Q: What surface of the target, a nucleotidyltransferase domain protein from Planctomycetota, does this 66-residue minibinder cover?

Target: MALLSSDDLDRVLSVVKVRLREALSPVAVYFFGSYVYGTPTNDSDLDLIVVVESSDLPPHERDARAYRALRGLGVPKDVMVYTRAEFEERAALPVSFERTVKTRGRLIYAA

Starting binder: SLEAMLRFIERQLRRKQRELRNNPRMTRAAFLRLAREIRYLKMMVKVYRLFIREERERRRRRRRRR

This is the structural model for those sequences.
């Protein structure tokens, strides 16, 4: 997959927001990784954290629903779906991946 | 530090990868849970490596400009 231009990235993120809202009704979606922090390459993924209010599904099944919603976008992607409680508990720690995503990631959707 | 956190995460990733190799009889549900943990740790490694690279580049640029 070729590296996304700034305009193409914005267009893809607009579609991502609509599809995730329809499929999962999230409270927040964070975009992070090399497109946000560094110099993306042809191998760079869209790195996404999706936060939902609650879920009765095992975490890998939540992720599968997100991947299914994003099928056909033509970009590599890596998605994890958290409940609000899971994400906030970890983000409140002084040092954690979730805190880094919350503070340094790009919030692309908030309900 | 970022480097210390990355080393910790890399150790956990290697441990989980060994668990996957060493348990060929695991159920599909257990496999999917472990695979997700491995994917989570890989995402963490990617993020911390980018931050460390950026910090090292800033330090090198500052030294050259002095």

A: The binder's second helix lies across strands carrying the target's Phe32, Asp47, Asp78 and Met80. Target helices border them, with His60 and Asp63 toward one end and Tyr37, Phe97 and Thr100 toward the other. All structures and outcomes here are computed, not measured in experiments.

Q: What does methionine in place of the binder's Val47 do?

A: Val47, in the second helix, rests against the target's Phe32, Tyr37 and Phe97. The swap is predicted to be beneficial, and this variant becomes the running best. Methionine keeps Phe97 and trades the other rings for Thr100, so its longer, flexible chain may fit that patch better.

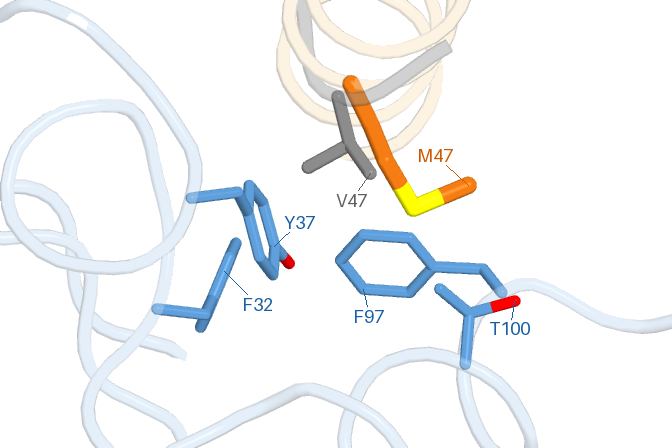
Methionine (orange) in place of the binder's Val47 (gray), with target residues Phe32, Tyr37, Phe97 and Thr100 in blue. Throughout, dashed lines are the polar contacts of just the one model drawn; some don't hold up in repeat predictions, and the text doesn't count them.

Q: Working from that running best, what about aspartate in place of Ala29?

A: The binder's Ala29, early in the second helix, has no stable contact with the target. The swap is predicted to be neutral and is not kept. Aspartate finds no partner either, though the binder's Arg36 now meets the target's His60.

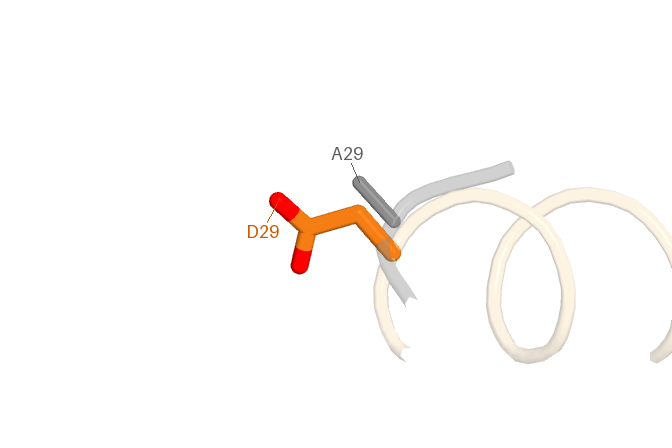
Aspartate in place of the binder's Ala29, with no target residue near enough to draw.

Q: And isoleucine in place of the binder's Arg33?

A: Arg33, a turn along, also lacks a lasting target contact. By the model, binding is about as likely as before, so the running best stands. Isoleucine stays clear of the target too.

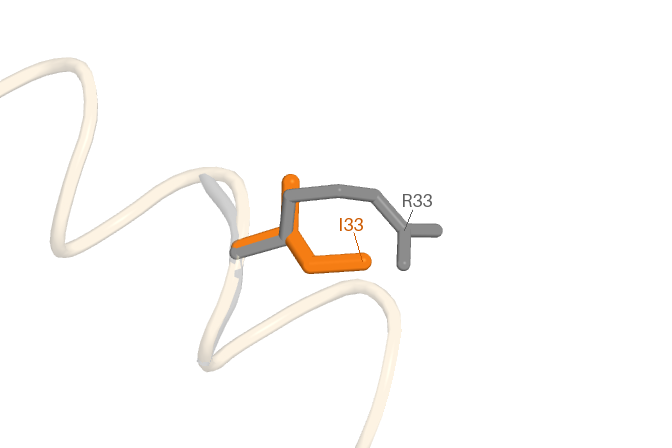
Isoleucine in place of the binder's Arg33, with no target residue close by.

Q: What about alanine in place of both Arg36 and Arg39, with tryptophan in place of Met44?

A: Both binder arginines form salt bridges with the target's Asp63 and hydrogen bonds to its backbone, while Met44 touches its Phe97. The variant is far less likely to bind, by the model, and is dropped. No reliable bound arrangement emerges. Lost charge pairing or tryptophan's bulk could be responsible, but their effects cannot be separated.

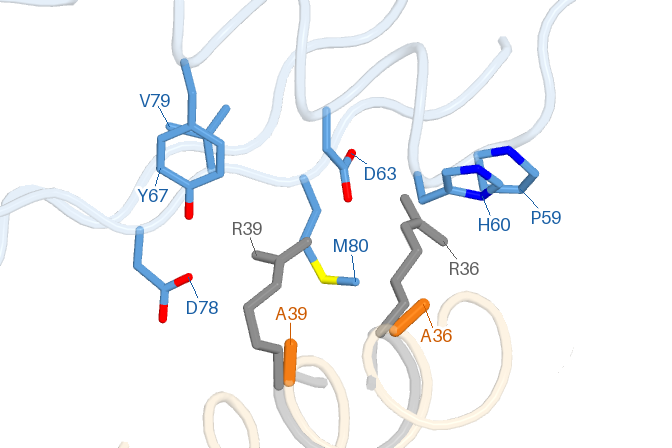
Alanine in place of binder Arg36 and Arg39, overlaid on the earlier pose, near target Asp63, Tyr67 and Met80.

Q: How about proline in place of Glu37, isoleucine in place of Val45 and valine in place of Met47?

A: Of these binder residues, only Met47 steadily touches the target, at Phe97 and Thr100. The combination is predicted to be deleterious and is set aside. Valine meets the target's Phe32 and Phe97, and the binder's Arg39 loses its hydrogen bond to the target backbone. Undoing the earlier gain probably hurts, and proline may distort the helix.

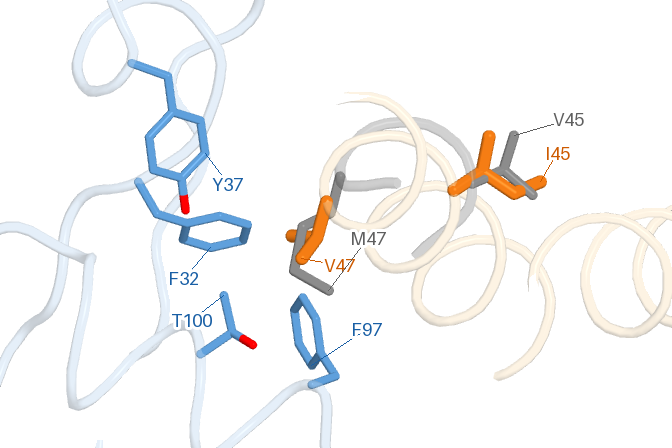
Valine in place of binder Met47 and isoleucine in place of Val45, with target Phe32, Tyr37, Phe97 and Thr100.

Q: What does tyrosine in place of the binder's Glu54 do?

A: Glu54 forms a salt bridge with the target's Arg104. The swap is predicted to be neutral and is not carried forward. Tyrosine only grazes the target's Tyr37, suggesting that the lost bridge contributes little.

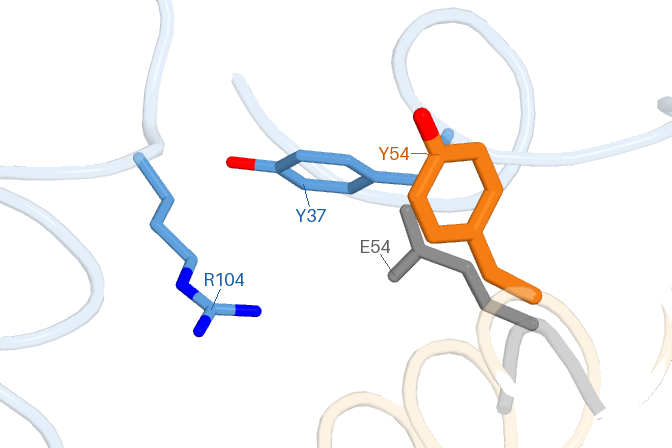
Tyrosine in place of binder Glu54, beside target Tyr37 and Arg104.

Q: What if aspartate in place of Ala29 and isoleucine in place of Arg33 come together with leucine in place of Met44?

A: Among these binder residues, just Met44 has a steady partner, the target's Phe97. This variant is more likely to bind, by the model, and becomes the running best. Leucine retains Phe97. Asp29 hydrogen-bonds to the target's His60, despite lying near its like-charged Glu61, and Ile33 leans on the same histidine. The binder's Arg28 gains a salt bridge to Glu61, while some contacts elsewhere lapse. The swaps at 29 and 33 are each neutral alone, so the gain could reflect their cooperation, the leucine, or both.

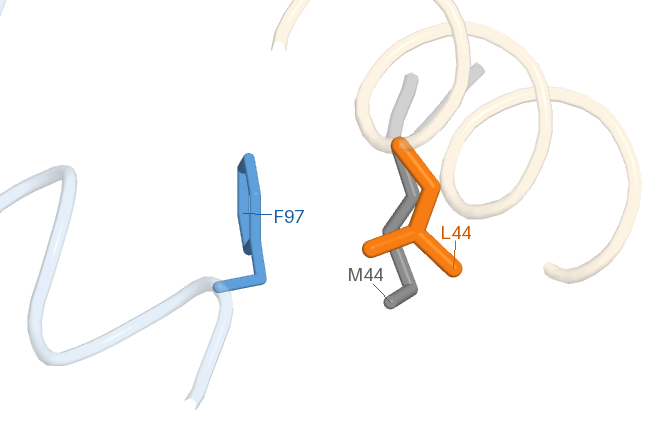
Leucine in place of binder Met44, beside target Phe97.

Q: And methionine in place of the binder's Lys46?

A: Lys46 lies against the target's Asp47 in a salt bridge. The predicted effect is neutral, so lysine stays. Methionine settles against the target's Phe32, Gly33 and Tyr37, while the binder's Leu44 loses touch with Phe97. New nonpolar packing may roughly repay the losses.

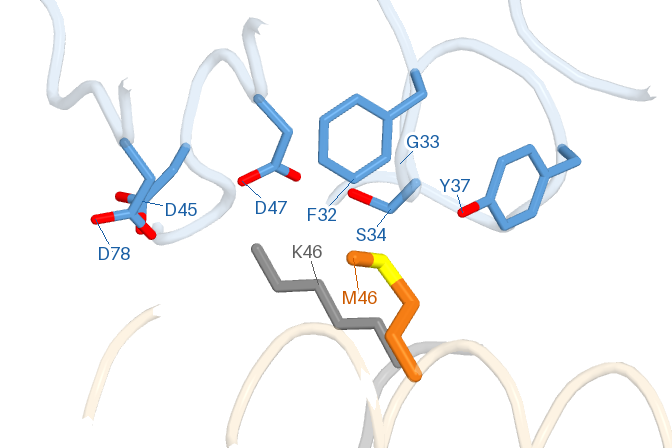
Methionine in place of binder Lys46, among target Phe32, Gly33, Tyr37 and Asp47.

Q: What about valine in place of the binder's Phe51?

A: Phe51 sits against the target's Thr100. The swap is predicted to be deleterious and is discarded. Valine merely brushes the target's Arg104, and the binder's Tyr40 loses its hydrogen bond to the target's Glu98. Valine is probably too short to cover the surface that the ring does.

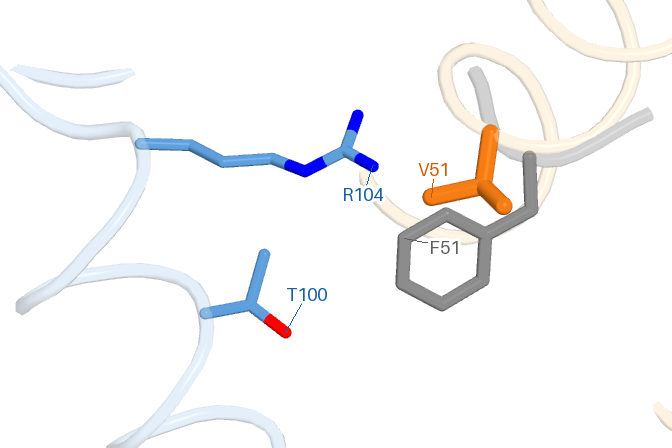
Valine in place of binder Phe51, near target Thr100 and Arg104.

Q: What follows from asparagine in place of the binder's Arg36?

A: Arg36 lies along the target's Pro59, Asp63 and Met80, pairing its charge with Asp63. By the model, this variant is far less likely to bind, so arginine stays. The binder cannot be placed with confidence. Short, uncharged asparagine presumably replaces neither the salt bridge nor the packing.

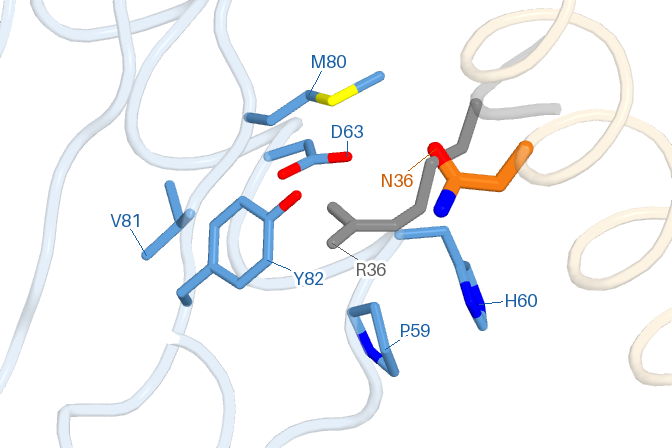
Asparagine in place of binder Arg36, with target Pro59, His60, Asp63 and Met80.

Q: How about alanine in place of Arg28, tryptophan in place of Tyr40 and valine in place of Met43?

A: The binder's Arg28 pairs with the target's Glu61. Tyr40 and Met43 both touch the target's Met80 and Phe97, with Tyr40 also reaching its Glu98, and Met43 its Phe32 and Asp78. The set is predicted to be strongly deleterious and is dropped. With no dependable bound structure, the cause is uncertain, though resizing central side chains could spoil the fit.

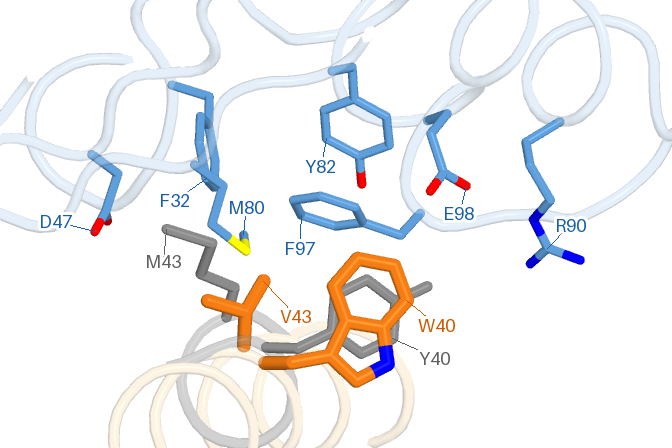
Tryptophan in place of binder Tyr40 and valine in place of Met43, near target Phe32, Met80, Phe97 and Glu98.

Q: And methionine in place of Arg36, valine in place of Arg39 and isoleucine in place of Phe51?

A: The binder's arginines both pair with the target's Asp63, and Phe51 meets its Thr100. The variant is less likely to bind, by the model, and is not kept. Met36 touches the target's Pro59 and His60, Val39 touches its Asp78 and Met80, and Ile51 has no steady partner. Losing the Asp63 bridges, the ring, or both may explain this.

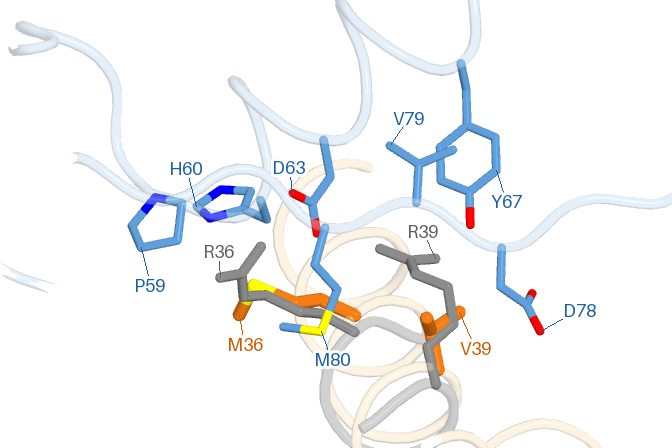
Valine in place of binder Arg39 and methionine in place of Arg36, with target Pro59, His60, Asp63, Asp78 and Met80.

Q: What does valine in place of the binder's Arg39 do alone?

A: Besides bridging to the target's Asp63, Arg39 touches its Asp78 and hydrogen-bonds to its Tyr67 and the backbone of its Val79. The swap is predicted to be beneficial, giving a new running best. Valine nestles against the target's Asp78 and Met80. The binder's Arg36 regains a hydrogen bond to the target's Val81 backbone, and Lys42 gains a salt bridge to the target's Asp45, though the binder's Tyr40 and Met43 give up some contact. A compact side chain may seat the helix better while Arg36 satisfies Asp63. That points to position 36, 51 or both for the previous variant's decline.

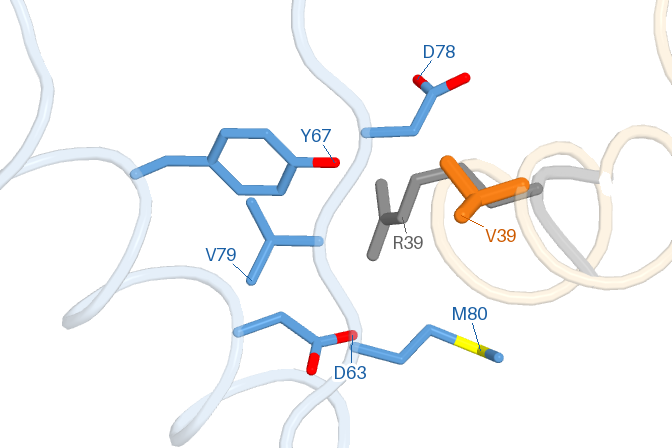
Valine in place of binder Arg39, among target Asp63, Tyr67, Asp78, Val79 and Met80.

Q: What about glycine in place of the binder's Arg63?

A: Arg63, in the arginine-rich tail, has no settled target contact. The swap is predicted to be neutral and is left out. Glycine finds no partner either.

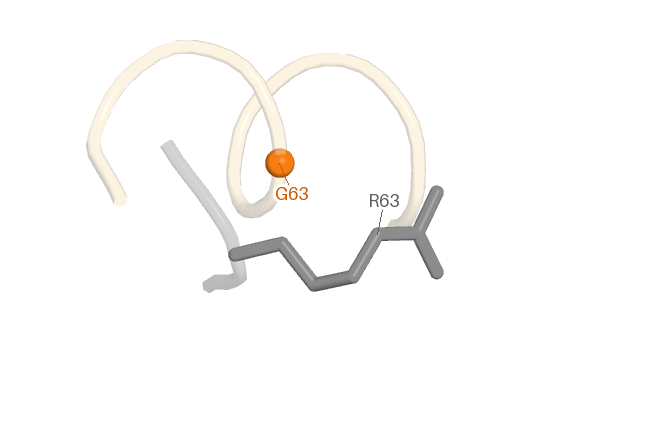
Glycine in place of binder Arg63, with no target residue nearby.

Q: And glycine in place of the binder's Arg60?

A: Arg60 likewise has no regular partner on the target. Modelled binding is about the same, and the running best holds. Glycine gains nothing, probably because the tail lies beyond the interface.

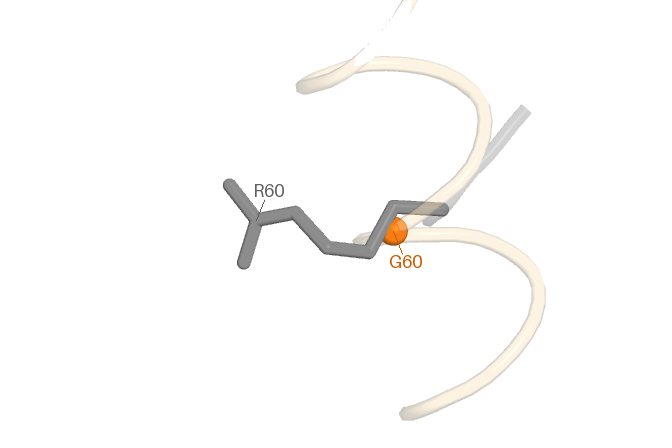
Glycine in place of binder Arg60, with no target residue in drawing range.

Q: How about asparagine in place of the binder's Leu2?

A: Leu2, in the first helix, does not steadily engage the target. The prediction is neutral, so leucine remains. Asparagine is equally uninvolved.

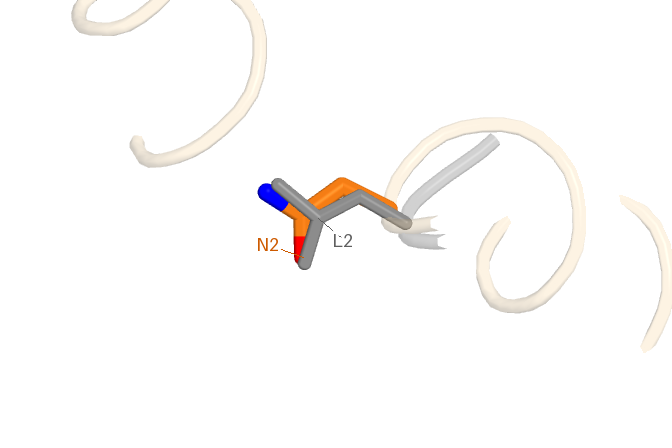
Asparagine in place of binder Leu2, with no target residue close enough to show.

Q: And valine in place of the binder's Leu44?

A: Leu44 rests on the target's Phe97. By the model, binding is about equally likely, so leucine stays. Valine reaches the same ring, suggesting that a smaller nonpolar side chain suffices.

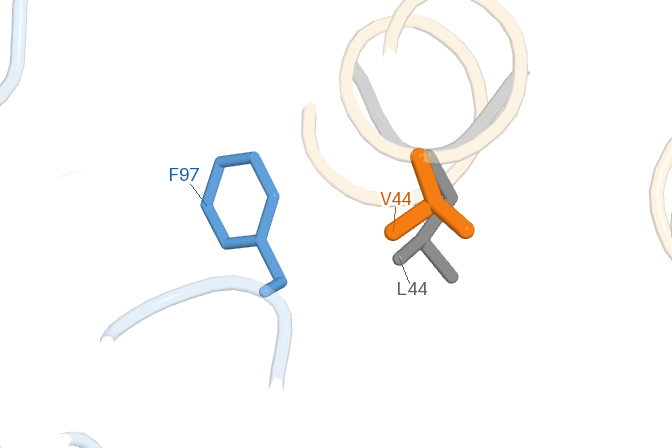
Valine in place of binder Leu44, beside target Phe97.

Q: What about glutamine in place of Glu10, valine in place of Ile52 and glycine in place of Arg60?

A: These binder residues, spread over both helices, lack steady target contacts. Together the swaps are predicted to be neutral and are not adopted. The replacements also stay off the interface.

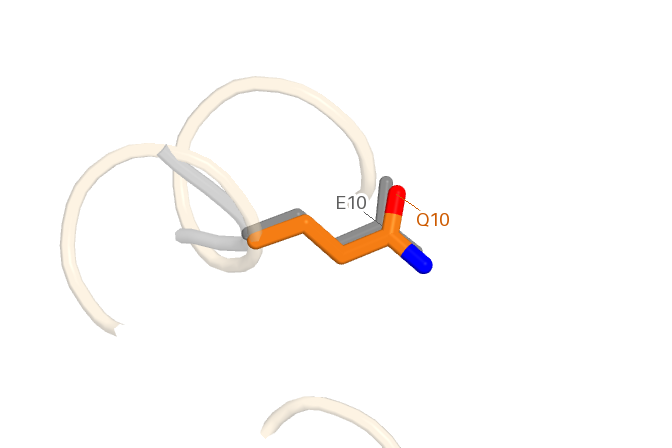
Glutamine in place of binder Glu10, with no target residue nearby.

Q: What does arginine in place of the binder's Lys42 do?

A: Lys42 forms salt bridges with the target's Asp45 and Asp78. The swap is predicted to be neutral and is not kept. Arginine pairs only with Asp78, which may be enough.

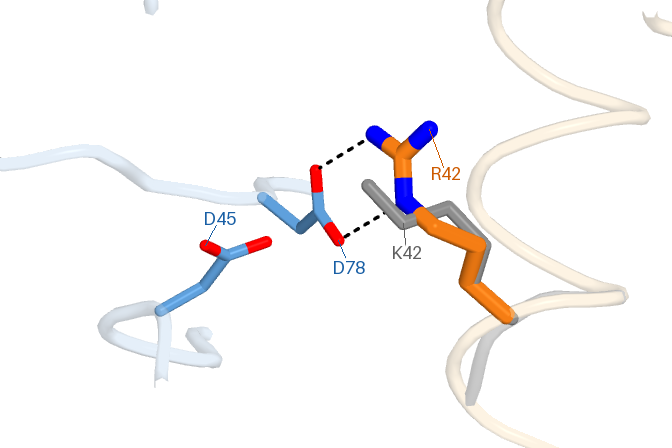
Arginine in place of binder Lys42, near target Asp45 and Asp78.

Q: Which design is best overall?

A: It carries Asp29, Ile33, Val39, Leu44 and Met47. By the model, it is far more likely to bind than the starting binder, and its interface is confidently predicted.

Final binder: SLEAMLRFIERQLRRKQRELRNNPRMTRDAFLILAREIVYLKMLVKMYRLFIREERERRRRRRRRR

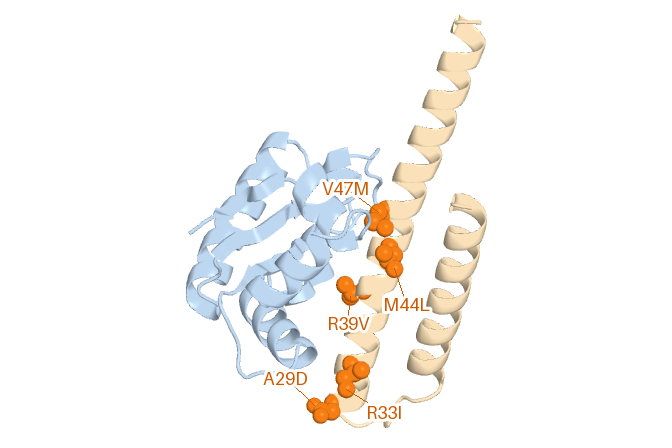
The final complex, with the target pale blue, the binder pale orange and the changed side chains as orange spheres.

Q: So what does this target want from a binder?

A: The predictions favor a helix with arginine at 36 to pair with the target's Asp63, and compact valine at 39 against its Asp78 and Met80. Around the target's Phe97 and Thr100, they favor a modest nonpolar side chain at 44, methionine at 47 and phenylalanine at 51. The binder's Tyr40 and Met43 appear central, and its Asp29 and Ile33 engage the target's His60, though the evidence for these comes from combined swaps. Positive charges at 42 and 46 meet target aspartates, but methionine serves about as well at 46. The predictions weigh against replacing Arg36 with an uncharged residue, shrinking Phe51 and, less certainly, resizing positions 40 and 43 or putting proline in the helix.